The starting design is a 64-residue minibinder that lies against the helices of its target, a rubrerythrin diiron-binding domain-containing protein from Candidatus Thermoplasmatota. All structures and changes in binding described here come from computation, not measurement.

Target sequence: MCSVKRKTEGFYTANEITPSMNNTDLKITTQEEFLSLFGKAYWLETQFENIMQWQAYMTIKNENYRNALFQISHDSEKHKIILTQLITHLKEVTVKNLEDYAGLKEKEIDFKGKWDEEIITELLKNEHLALDLYTKLHTFTDKEFLKKIWTGSNSDQFFKHLEFLIKEEKKHITLLTPLAGKLERIL

Starting design: MNKEIYKKAIELIEKYGIETAFKILTKYGMSVYQIIAIIKYYKGEITEEELEKIFKEVYKEYNQ

A model of the two together, with the target as the first chain:
């Protein structure tokens, strides 16, 4: 593995997390493909997003933006609960497996010196990445493959939960987009 | 019992500052949502009753 090819300096870029799927590789039919995407989504929601939200809340000065972040942090807690429940249905998948598959480590995030709207823009990038990951999992996870790795008879729950998570990410994008747009007017 | 949790969190904030308290509280499993709610209460932005409702809500979400 080219483990030293790319050093992260306290954050992960969209390119480092972006799945490499394209239309000619439509179905997710192996555990490796699945864990690559699901592990990234899990890490994003349970570790990286928490650090970003905390640093953003502590740095942002606009009270309305801080209130929006507070509401989003509640949604993020619910998303973590959902992902944890999904893991309990996945055969031979553990939190440790997912963290190892993601290949991403906790990094310090520092918004010091950034304008509120710049911080909101960084949060928006994260919401779009989450939306992309959930959409790919929802659209391309092969149903027969999922049944093989799912415990019990209710594997359709996976897709229903992803539909909810997709709706939630779109909600967050709608909430944050106007707040980032004010940066365009300043510049 | 629930009151003891955020009273201890406030003691940590007063003793060590908000940044250090955050690091300690996340190690105890407290969510960013809960920690921000405590900070809002500490700064007088929400009442103790509002804070208690938030913690009861999170408890219900985990036990659903």
């Amino acid at each position: 593995m080219c483990s030293v090819k790319r050093k992260t300096e306290g954050f992960y870029t969209a390119n480092e997390i972006t799945p490499s799927m394209n239309n000619t590789d439509l179905k997710i039919t192996t555990q490796e493909e699945f864990l690559s995407l699901f592990g990234k989504a899990y890490w994003l929601e349970t570790q990286f997003e928490n650090i970003m939200q905390w640093q953003a809340y502590m740095t942002i000065k606009n009270e309305n933006y801080r209130n929006a972040l507070f509401q989003i942090s509640h949604d993020s807690e619910k998303h973590k609960i959902i992902l944890t429940q999904l893991i309990t249905h996945l055969k031979e998948v553990t939190v440790k497996n997912l963290e190892d598959y993601a290949g991403l480590k906790e990094k310090e995030i520092d918004f010091k010196g950034k304008w509120d709207e710049e911080i909101i823009t960084e949060l928006l990038k994260n919401e779009h990445l989450a939306l992309d990951l959930y959409t790919k999992l929802h659209t391309f996870t092969d149903k027969e493959f999922l049944k093989k790795i799912w415990t019990g008879s209710n594997s359709d729950q996976f897709f229903k939960h992803l539909e909810f998570l997709i709706k939630e990410e779109k909600k967050h994008i709608t909430l944050l987009t106007p707040l980032a747009g004010k940066l365009e007017r300043i510049l | 019992m629930n009151k003891e949790i955020y009273k201890k969190a406030i003691e940590l904030i007063e003793k060590y500052g908000i940044e250090t308290a955050f690091k300690i509280l996340t190690k105890y499993g407290m969510s960013v949502y809960q920690i921000i709610a405590i900070i809002k209460y500490y700064k007088g932005e929400i009442t103790e009753e509002e804070l208690e409702k938030i913690f009861k809500e999170v408890y219900k979400e985990y036990n659903q």

The binder's Ile18, Glu19 and Phe22 in helix 2, with Ile35 and Ile39 in helix 3, gather around target Trp54. Its Tyr33, Ile36, Ala37, Lys40 and Ile54 surround target Phe70, while its Glu61 and Tyr62 in helix 4 reach target His74, Glu77, Lys78 and Ile81. Each design below is compared with the parent, the best design up to that point, and replacements always refer to the binder.

Does V32T make this a better or a worse binder?

Prediction: Neither; it stays comparable. Val32 touches target Asn50. Threonine, similar in size but carrying a hydroxyl, hydrogen-bonds to that residue's backbone and also meets target Gln53, Trp54 and Ser73. In helix 2, the binder's Phe22, Lys23 and Thr26 gain contacts while Ile18 and Glu19 lose theirs, so the changes may cancel. The parent stays.

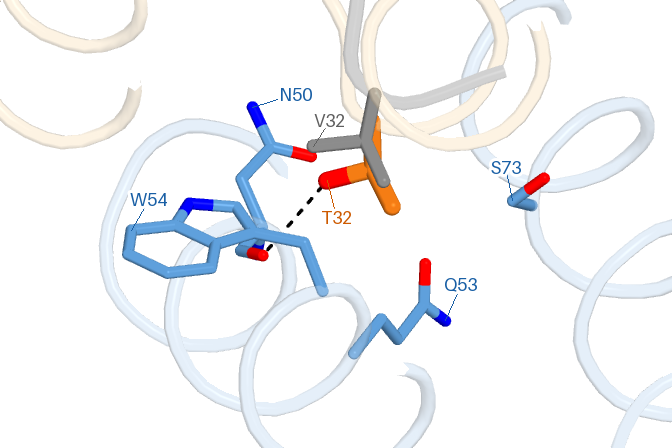
V32T beside target Asn50, Gln53, Trp54 and Ser73, with the old side chain gray, the new one orange and the target's residues blue. In every panel, a dashed line is a polar contact in that particular model; a bond that most other predictions lack is treated as absent in the text.

Is the I39V design expected to improve on the parent?

Prediction: Yes, an improvement. Valine is one carbon smaller than isoleucine and still rests against target Trp54, while the binder's Ile18 loses touch with target Met58. The shorter side chain may fit the ring more comfortably, though no new contact explains the gain. This design becomes the parent.

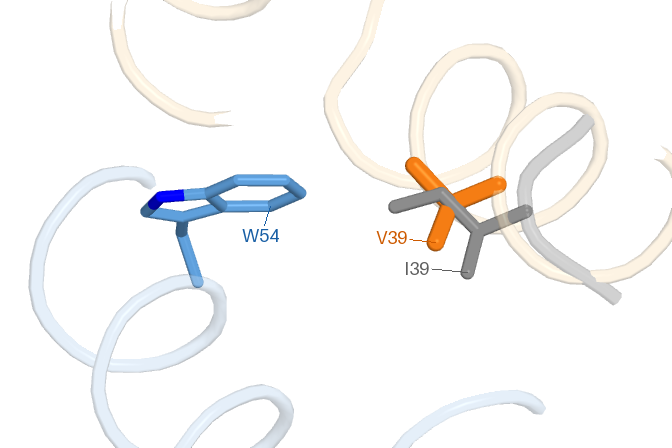
I39V beside target Trp54.

Does I18L+F22Y+V58A+E61Q bind the target more tightly than the parent in the model?

Prediction: No; binding is weaker. Residue 18 moves from target Trp54 to Met58, Tyr22 stays on Trp54, and Ala58 only grazes target Glu77, which valine lay against. Gln61 touches target Lys78 and Ile81 but lacks the glutamate's hydrogen bond to His74. These losses may matter, but none is isolated, and the parent is kept.

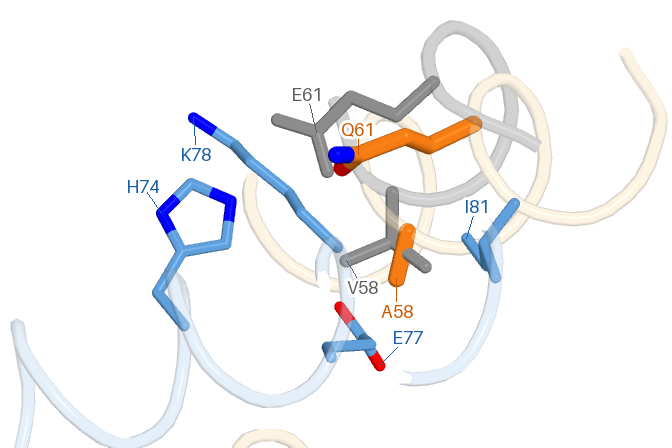
E61Q and V58A with target His74, Glu77, Lys78 and Ile81.

Is Y33L+K40M+E45Q+E61H predicted to strengthen the binder's hold?

Prediction: No, binding gets much weaker. The model cannot place this design reliably, so its new contacts are unknown. In the parent, Tyr33 spans target Phe70, Ser73 and His74, Lys40 leans on Phe70, Glu61 hydrogen-bonds to His74, and Glu45 sits near the like-charged target Glu63. Disturbing both neighbors of Phe70 and a partner of His74 may be too much. The design is dropped.

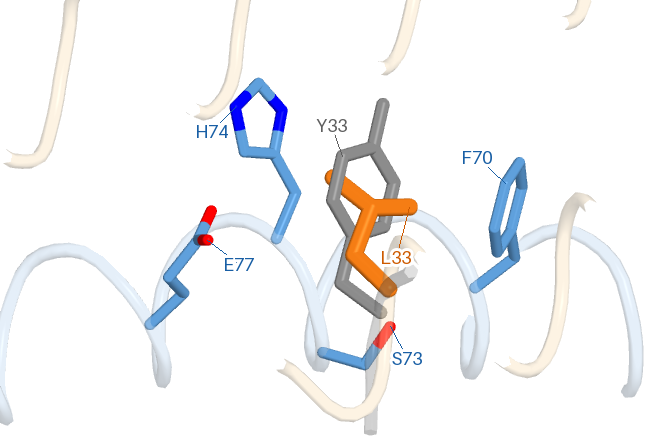
Y33L, laid onto the earlier design's pose, with target Phe70, Ser73, His74 and Glu77.

Would E19K+V39G+E45D+E61K give a better or a worse binder?

Prediction: A worse binder. Residue 19 trades its hydrogen bond to target Trp54 for contacts with Gln55, Glu108 and Ile109, including a salt bridge to Glu108. Asp45, still near target Glu63, adds a hydrogen bond to Tyr57 and a salt bridge to Arg66. But Gly39 has no side chain to put against Trp54, and Lys61 lets go of target His74 and Lys78. The new polar links apparently do not repay the losses, and the parent stands.

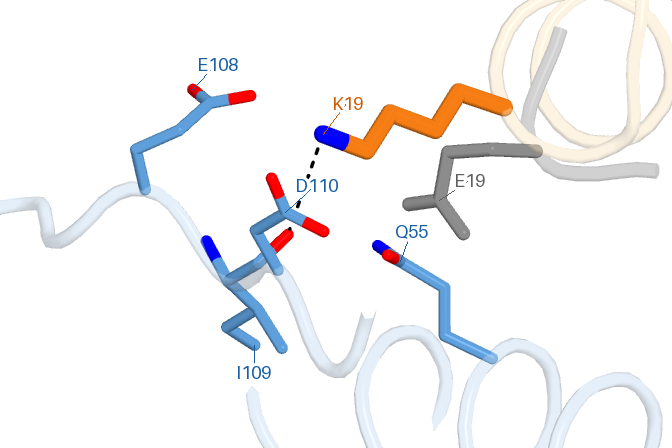
E19K with target Gln55, Glu108 and Ile109, the old binder laid onto the new pose.

Is F22Y alone a predicted improvement over the parent?

Prediction: Yes, it is an improvement. Tyrosine keeps an aromatic ring against target Trp54. The binder's Ile18 regains target Met58, and its Glu19 keeps only the hydrogen bond to Trp54. The added hydroxyl has no evident partner, so the contacts leave the gain largely unexplained. F22Y, earlier part of a weaker combination, is now carried forward.

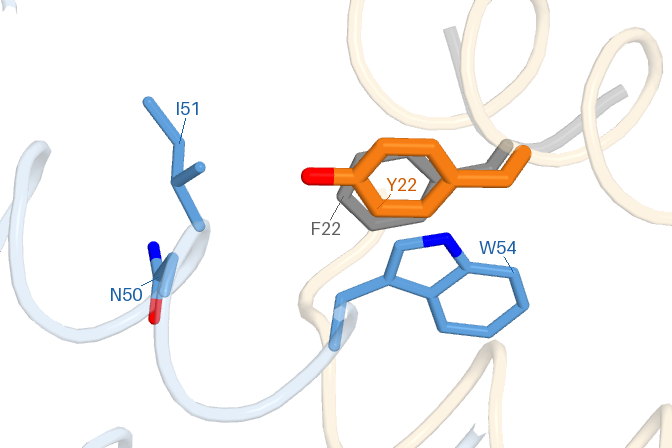
F22Y beside target Asn50, Ile51 and Trp54.

Is E19M+S31Y+Y33K+E61I expected to bind more tightly than the parent?

Prediction: No; binding is far weaker, and no dependable arrangement emerges. The replacements remove the side chains of Glu19, Ser31 and Glu61, which hydrogen-bond to target Trp54, Glu77 and His74 respectively. They also swap the Tyr33 ring beside target Phe70 for a flexible, charged chain. Any of these could contribute, and none is kept.

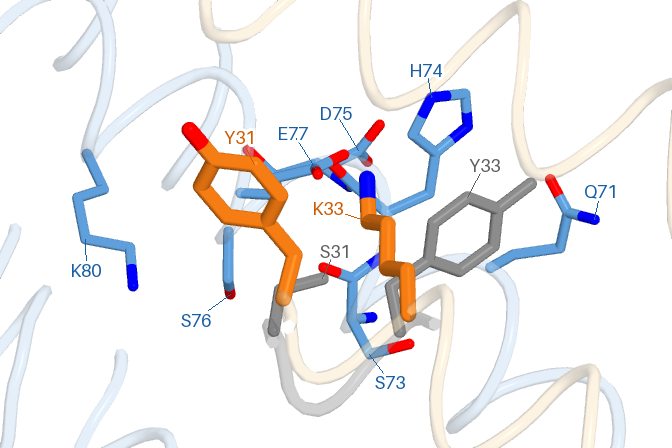
Y33K and S31Y, laid onto the earlier design's pose, near target Ser73, His74, Glu77 and Lys80.

Does I36L strengthen the modelled hold on the target?

Prediction: No, binding stays roughly where it was. Leucine touches the same target rings as isoleucine: Trp54, Tyr57 and Phe70. Elsewhere, the binder's Ile18 leaves target Met58 and its Lys43 moves away from the like-charged target Arg66. This aromatic patch seems to accept either branching pattern, and Ile36 stays.

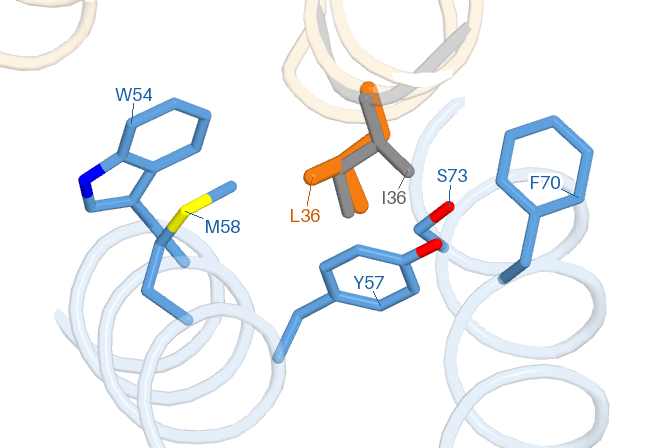
I36L among target Trp54, Tyr57, Met58, Phe70 and Ser73.

Does Y33L on its own make the binder better or worse?

Prediction: Much worse. Tyr33 lies across target Phe70, Ser73 and His74, and with leucine there the model finds no trustworthy placement for the binder. Leucine is hydrophobic but shorter and not flat, which suggests that this surface needs more than a greasy side chain. This replacement could by itself account for the earlier setback that included it. Tyr33 is retained.

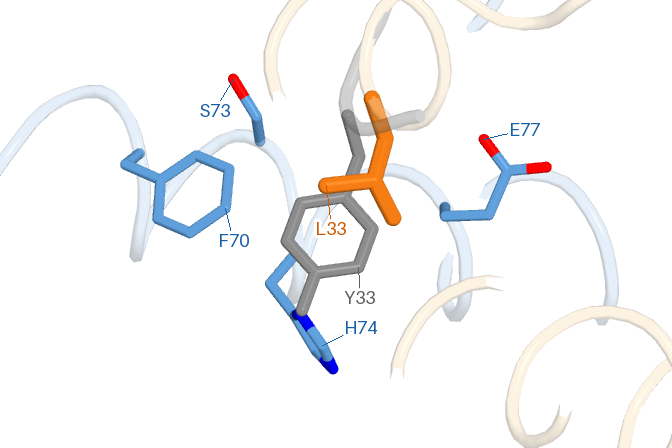
Y33L with target Phe70, Ser73, His74 and Glu77.

Is K40Y expected to be an improvement over the parent?

Prediction: No, it is a large step backward. Lys40 rests against target Phe70, probably through the hydrocarbon part of its chain, whereas the tyrosine design has no reliable position on the target. A stiff ring may not fit where a slender chain does, and the lost charge could also matter. Lys40 remains.

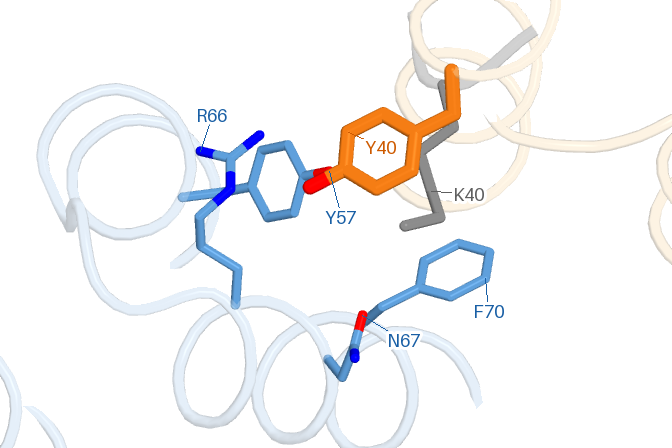
K40Y, laid onto the earlier design's pose, with target Tyr57, Arg66, Asn67 and Phe70.

Does I18W+Y22W+K40R+Y62W bind more tightly than the parent in the model?

Prediction: No; binding is much weaker. The binder's new tryptophans keep their predecessors' partners, and its Trp22 also reaches target Asn50 and Ile51. Arg40 stays on target Phe70 and adds hydrogen bonds to Tyr57 and Asn67. However, the binder's Glu19 loses its bond to target Trp54, and its Glu57 and Val58 leave target His74 and Glu77. The extra bulk may unsettle the fit, though the contacts hardly explain so large a drop. The parent is unchanged.

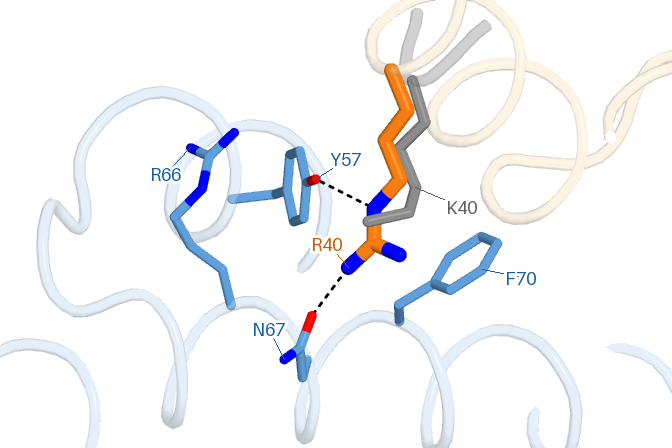
K40R with target Tyr57, Arg66, Asn67 and Phe70.

Is E19F+E45Y+I54L+E61D predicted to strengthen binding?

Prediction: No, binding gets far weaker, with the binder's position left uncertain. Phenylalanine cannot copy the side-chain hydrogen bond from Glu19 to target Trp54, and aspartate may be too short to reach target His74 as Glu61 does. The design also reshapes the binder's Ile54 beside target Phe70 and removes the charge near target Glu63. The effects cannot be separated, and it is set aside.

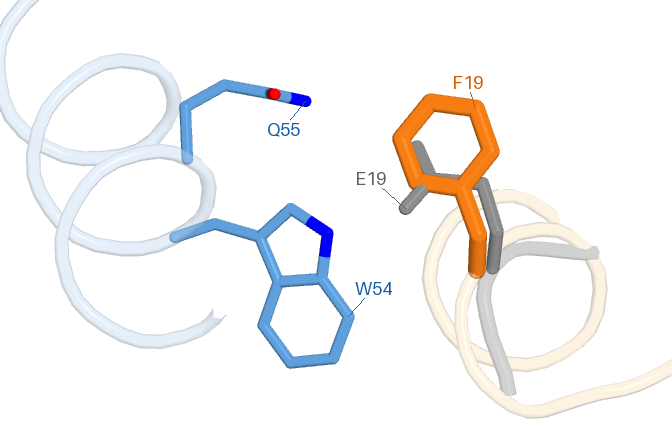
E19F, laid onto the earlier design's pose, beside target Trp54 and Gln55.

Would S31G+V32T+Q34L+E57Q turn this into a better or a worse binder?

Prediction: A better binder. Thr32 hydrogen-bonds with target Asn50, using both backbone and side-chain groups, and touches Gln53 and Trp54. Gly31 gives up serine's hydrogen bond to target Glu77, while the binder's Tyr62 gains one to that residue. Leu34 has no lasting contact, and Gln57 only brushes target His74. V32T alone made no clear difference in an earlier parent, so the credit belongs to the set. Perhaps glycine lets the loop settle around the threonine. This design becomes the parent.

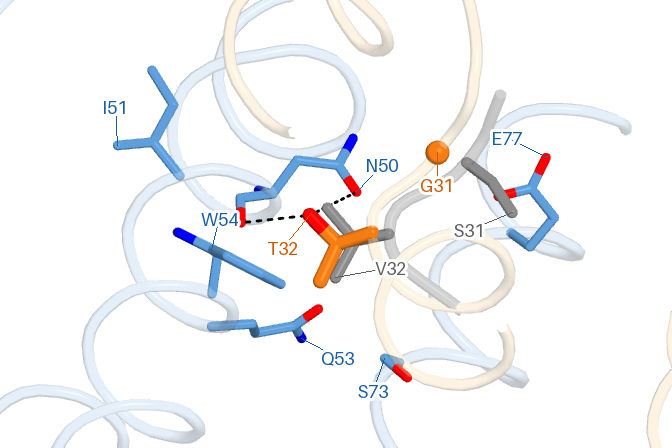
V32T and S31G with target Asn50, Gln53, Trp54, Ser73 and Glu77.

Is the Y59H design a predicted improvement over the parent?

Prediction: No, it is on par. Neither tyrosine nor histidine at this helix 4 position keeps in touch with the target, which probably explains the indifference. Tyr59 stays.

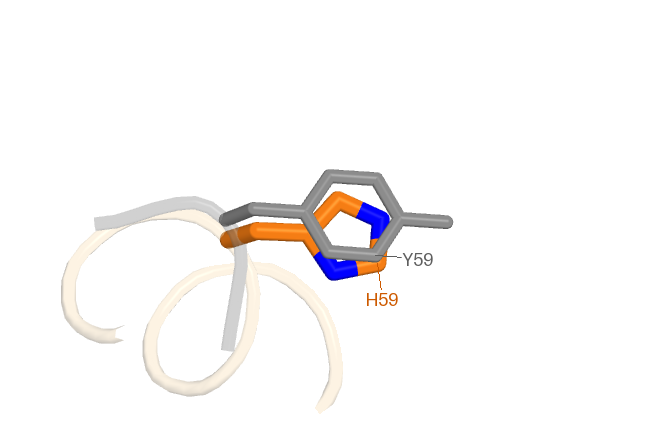
Y59H, with no target residue near enough to be drawn.

Is E19F+I35T+A37G+K43E expected to bind more tightly than the parent?

Prediction: No; binding is far weaker, and the modelled complex is unreliable. In the parent, Glu19 hydrogen-bonds to target Trp54 and Gln55, Ile35 lies against Trp54, and Ala37 meets target Phe70. Threonine and glycine offer less hydrophobic surface, and glycine may loosen helix 3. Any benefit from putting a negative Glu43 near target Arg66 is not apparent. The parent is kept.

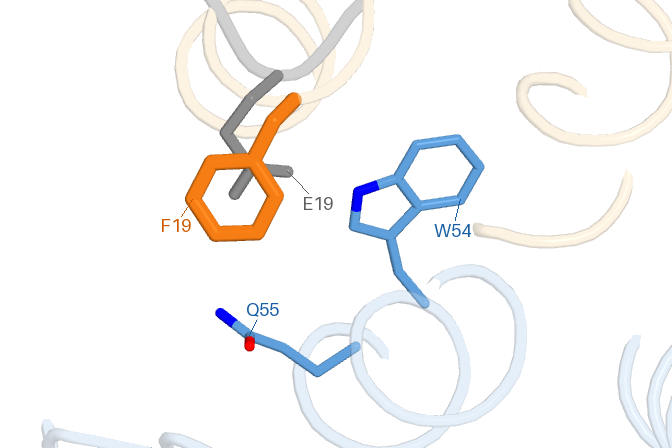
E19F beside target Trp54 and Gln55.

Does I18M strengthen the binder's modelled grip?

Prediction: No, binding stays about the same. Ile18 touches target Trp54, and the longer methionine reaches target Met58 as well. That contact has come and gone in other designs without tracking the outcome, so it probably contributes little. Ile18 is retained.

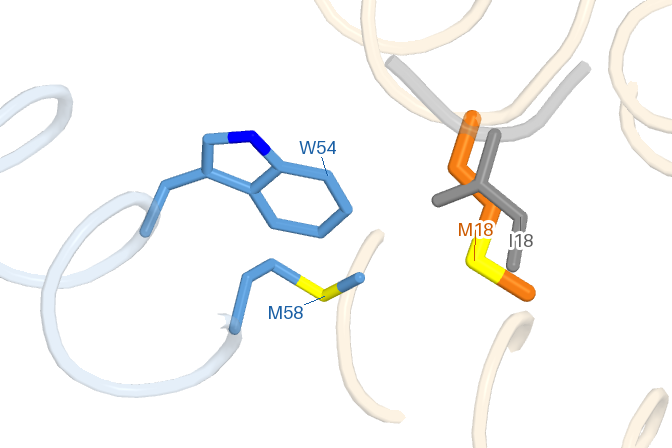
I18M with target Trp54 and Met58.

Does G31R+Y33F+Q57R+V58N make the binder better or worse?

Prediction: Much worse. Arg31 forms a salt bridge with target Glu77, and Phe33 keeps tyrosine's partners while also touching Glu77. Residues 57 and 58 engage the target little, before or after. The binder's Lys40 and Glu45 gain contacts around target Tyr57 and Arg66, but its Thr32 loses the backbone-involving hydrogen bonds to target Asn50 and its contact with Gln53. Arginine in place of glycine may displace the loop, although no replacement is isolated. The design is dropped.

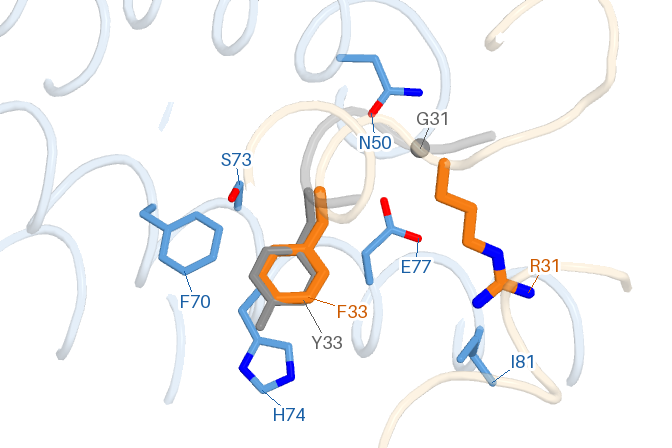
Y33F and G31R with target Asn50, Phe70, Ser73, His74 and Glu77.

Is K23R expected to improve on the parent?

Prediction: No, it is on par. Both side chains are long and positive, and neither holds a persistent contact with the target, so the exchange probably changes little. Lys23 stays.

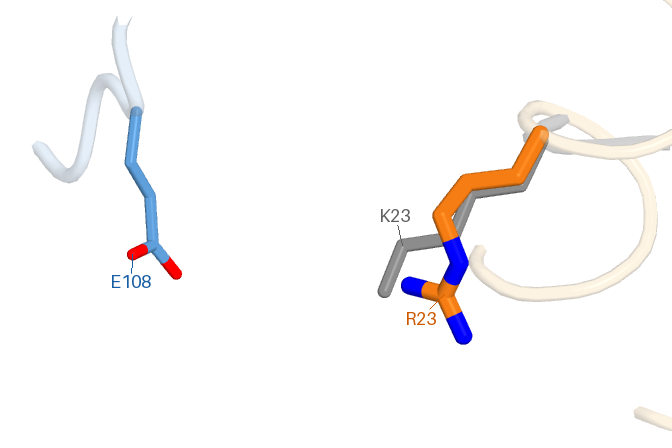
K23R with target Glu108.

The best design overall carries F22Y+S31G+V32T+Q34L+I39V+E57Q. It is predicted to bind far better than the starting design, and its interface is modelled with confidence.

Final design: MNKEIYKKAIELIEKYGIETAYKILTKYGMGTYLIIAIVKYYKGEITEEELEKIFKQVYKEYNQ

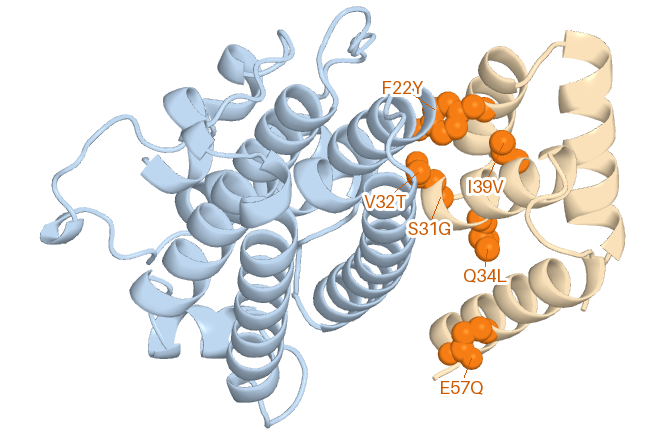
The whole final complex, with the target pale blue, the binder pale orange and the side chains that differ from the start as orange spheres.

The predictions favor a binder that fits closely around target Trp54 and Phe70. Around Trp54, they favor tyrosine over phenylalanine at binder position 22, valine over isoleucine at 39, and hydrophobic side chains at 18, 35 and 36, where methionine serves equally at 18 and leucine at 36. Beside Phe70, they favor Tyr33 and Lys40, the clearest requirements, since leucine at 33 or tyrosine at 40 is alone enough for a large predicted loss.

Polar contacts border this core: binder Thr32 with target Asn50, Glu19 with Trp54 and Gln55, Glu61 with His74 and Lys78, and Tyr62 with Glu77. Thr32 is favored as part of a set with Gly31, Leu34 and Gln57. Every design replacing Glu19 or Glu61 is predicted to be weaker, though always with other replacements present. The predictions argue against adding several bulky rings at once, stripping side chains from the core, or counting on new salt bridges to make up for lost fit.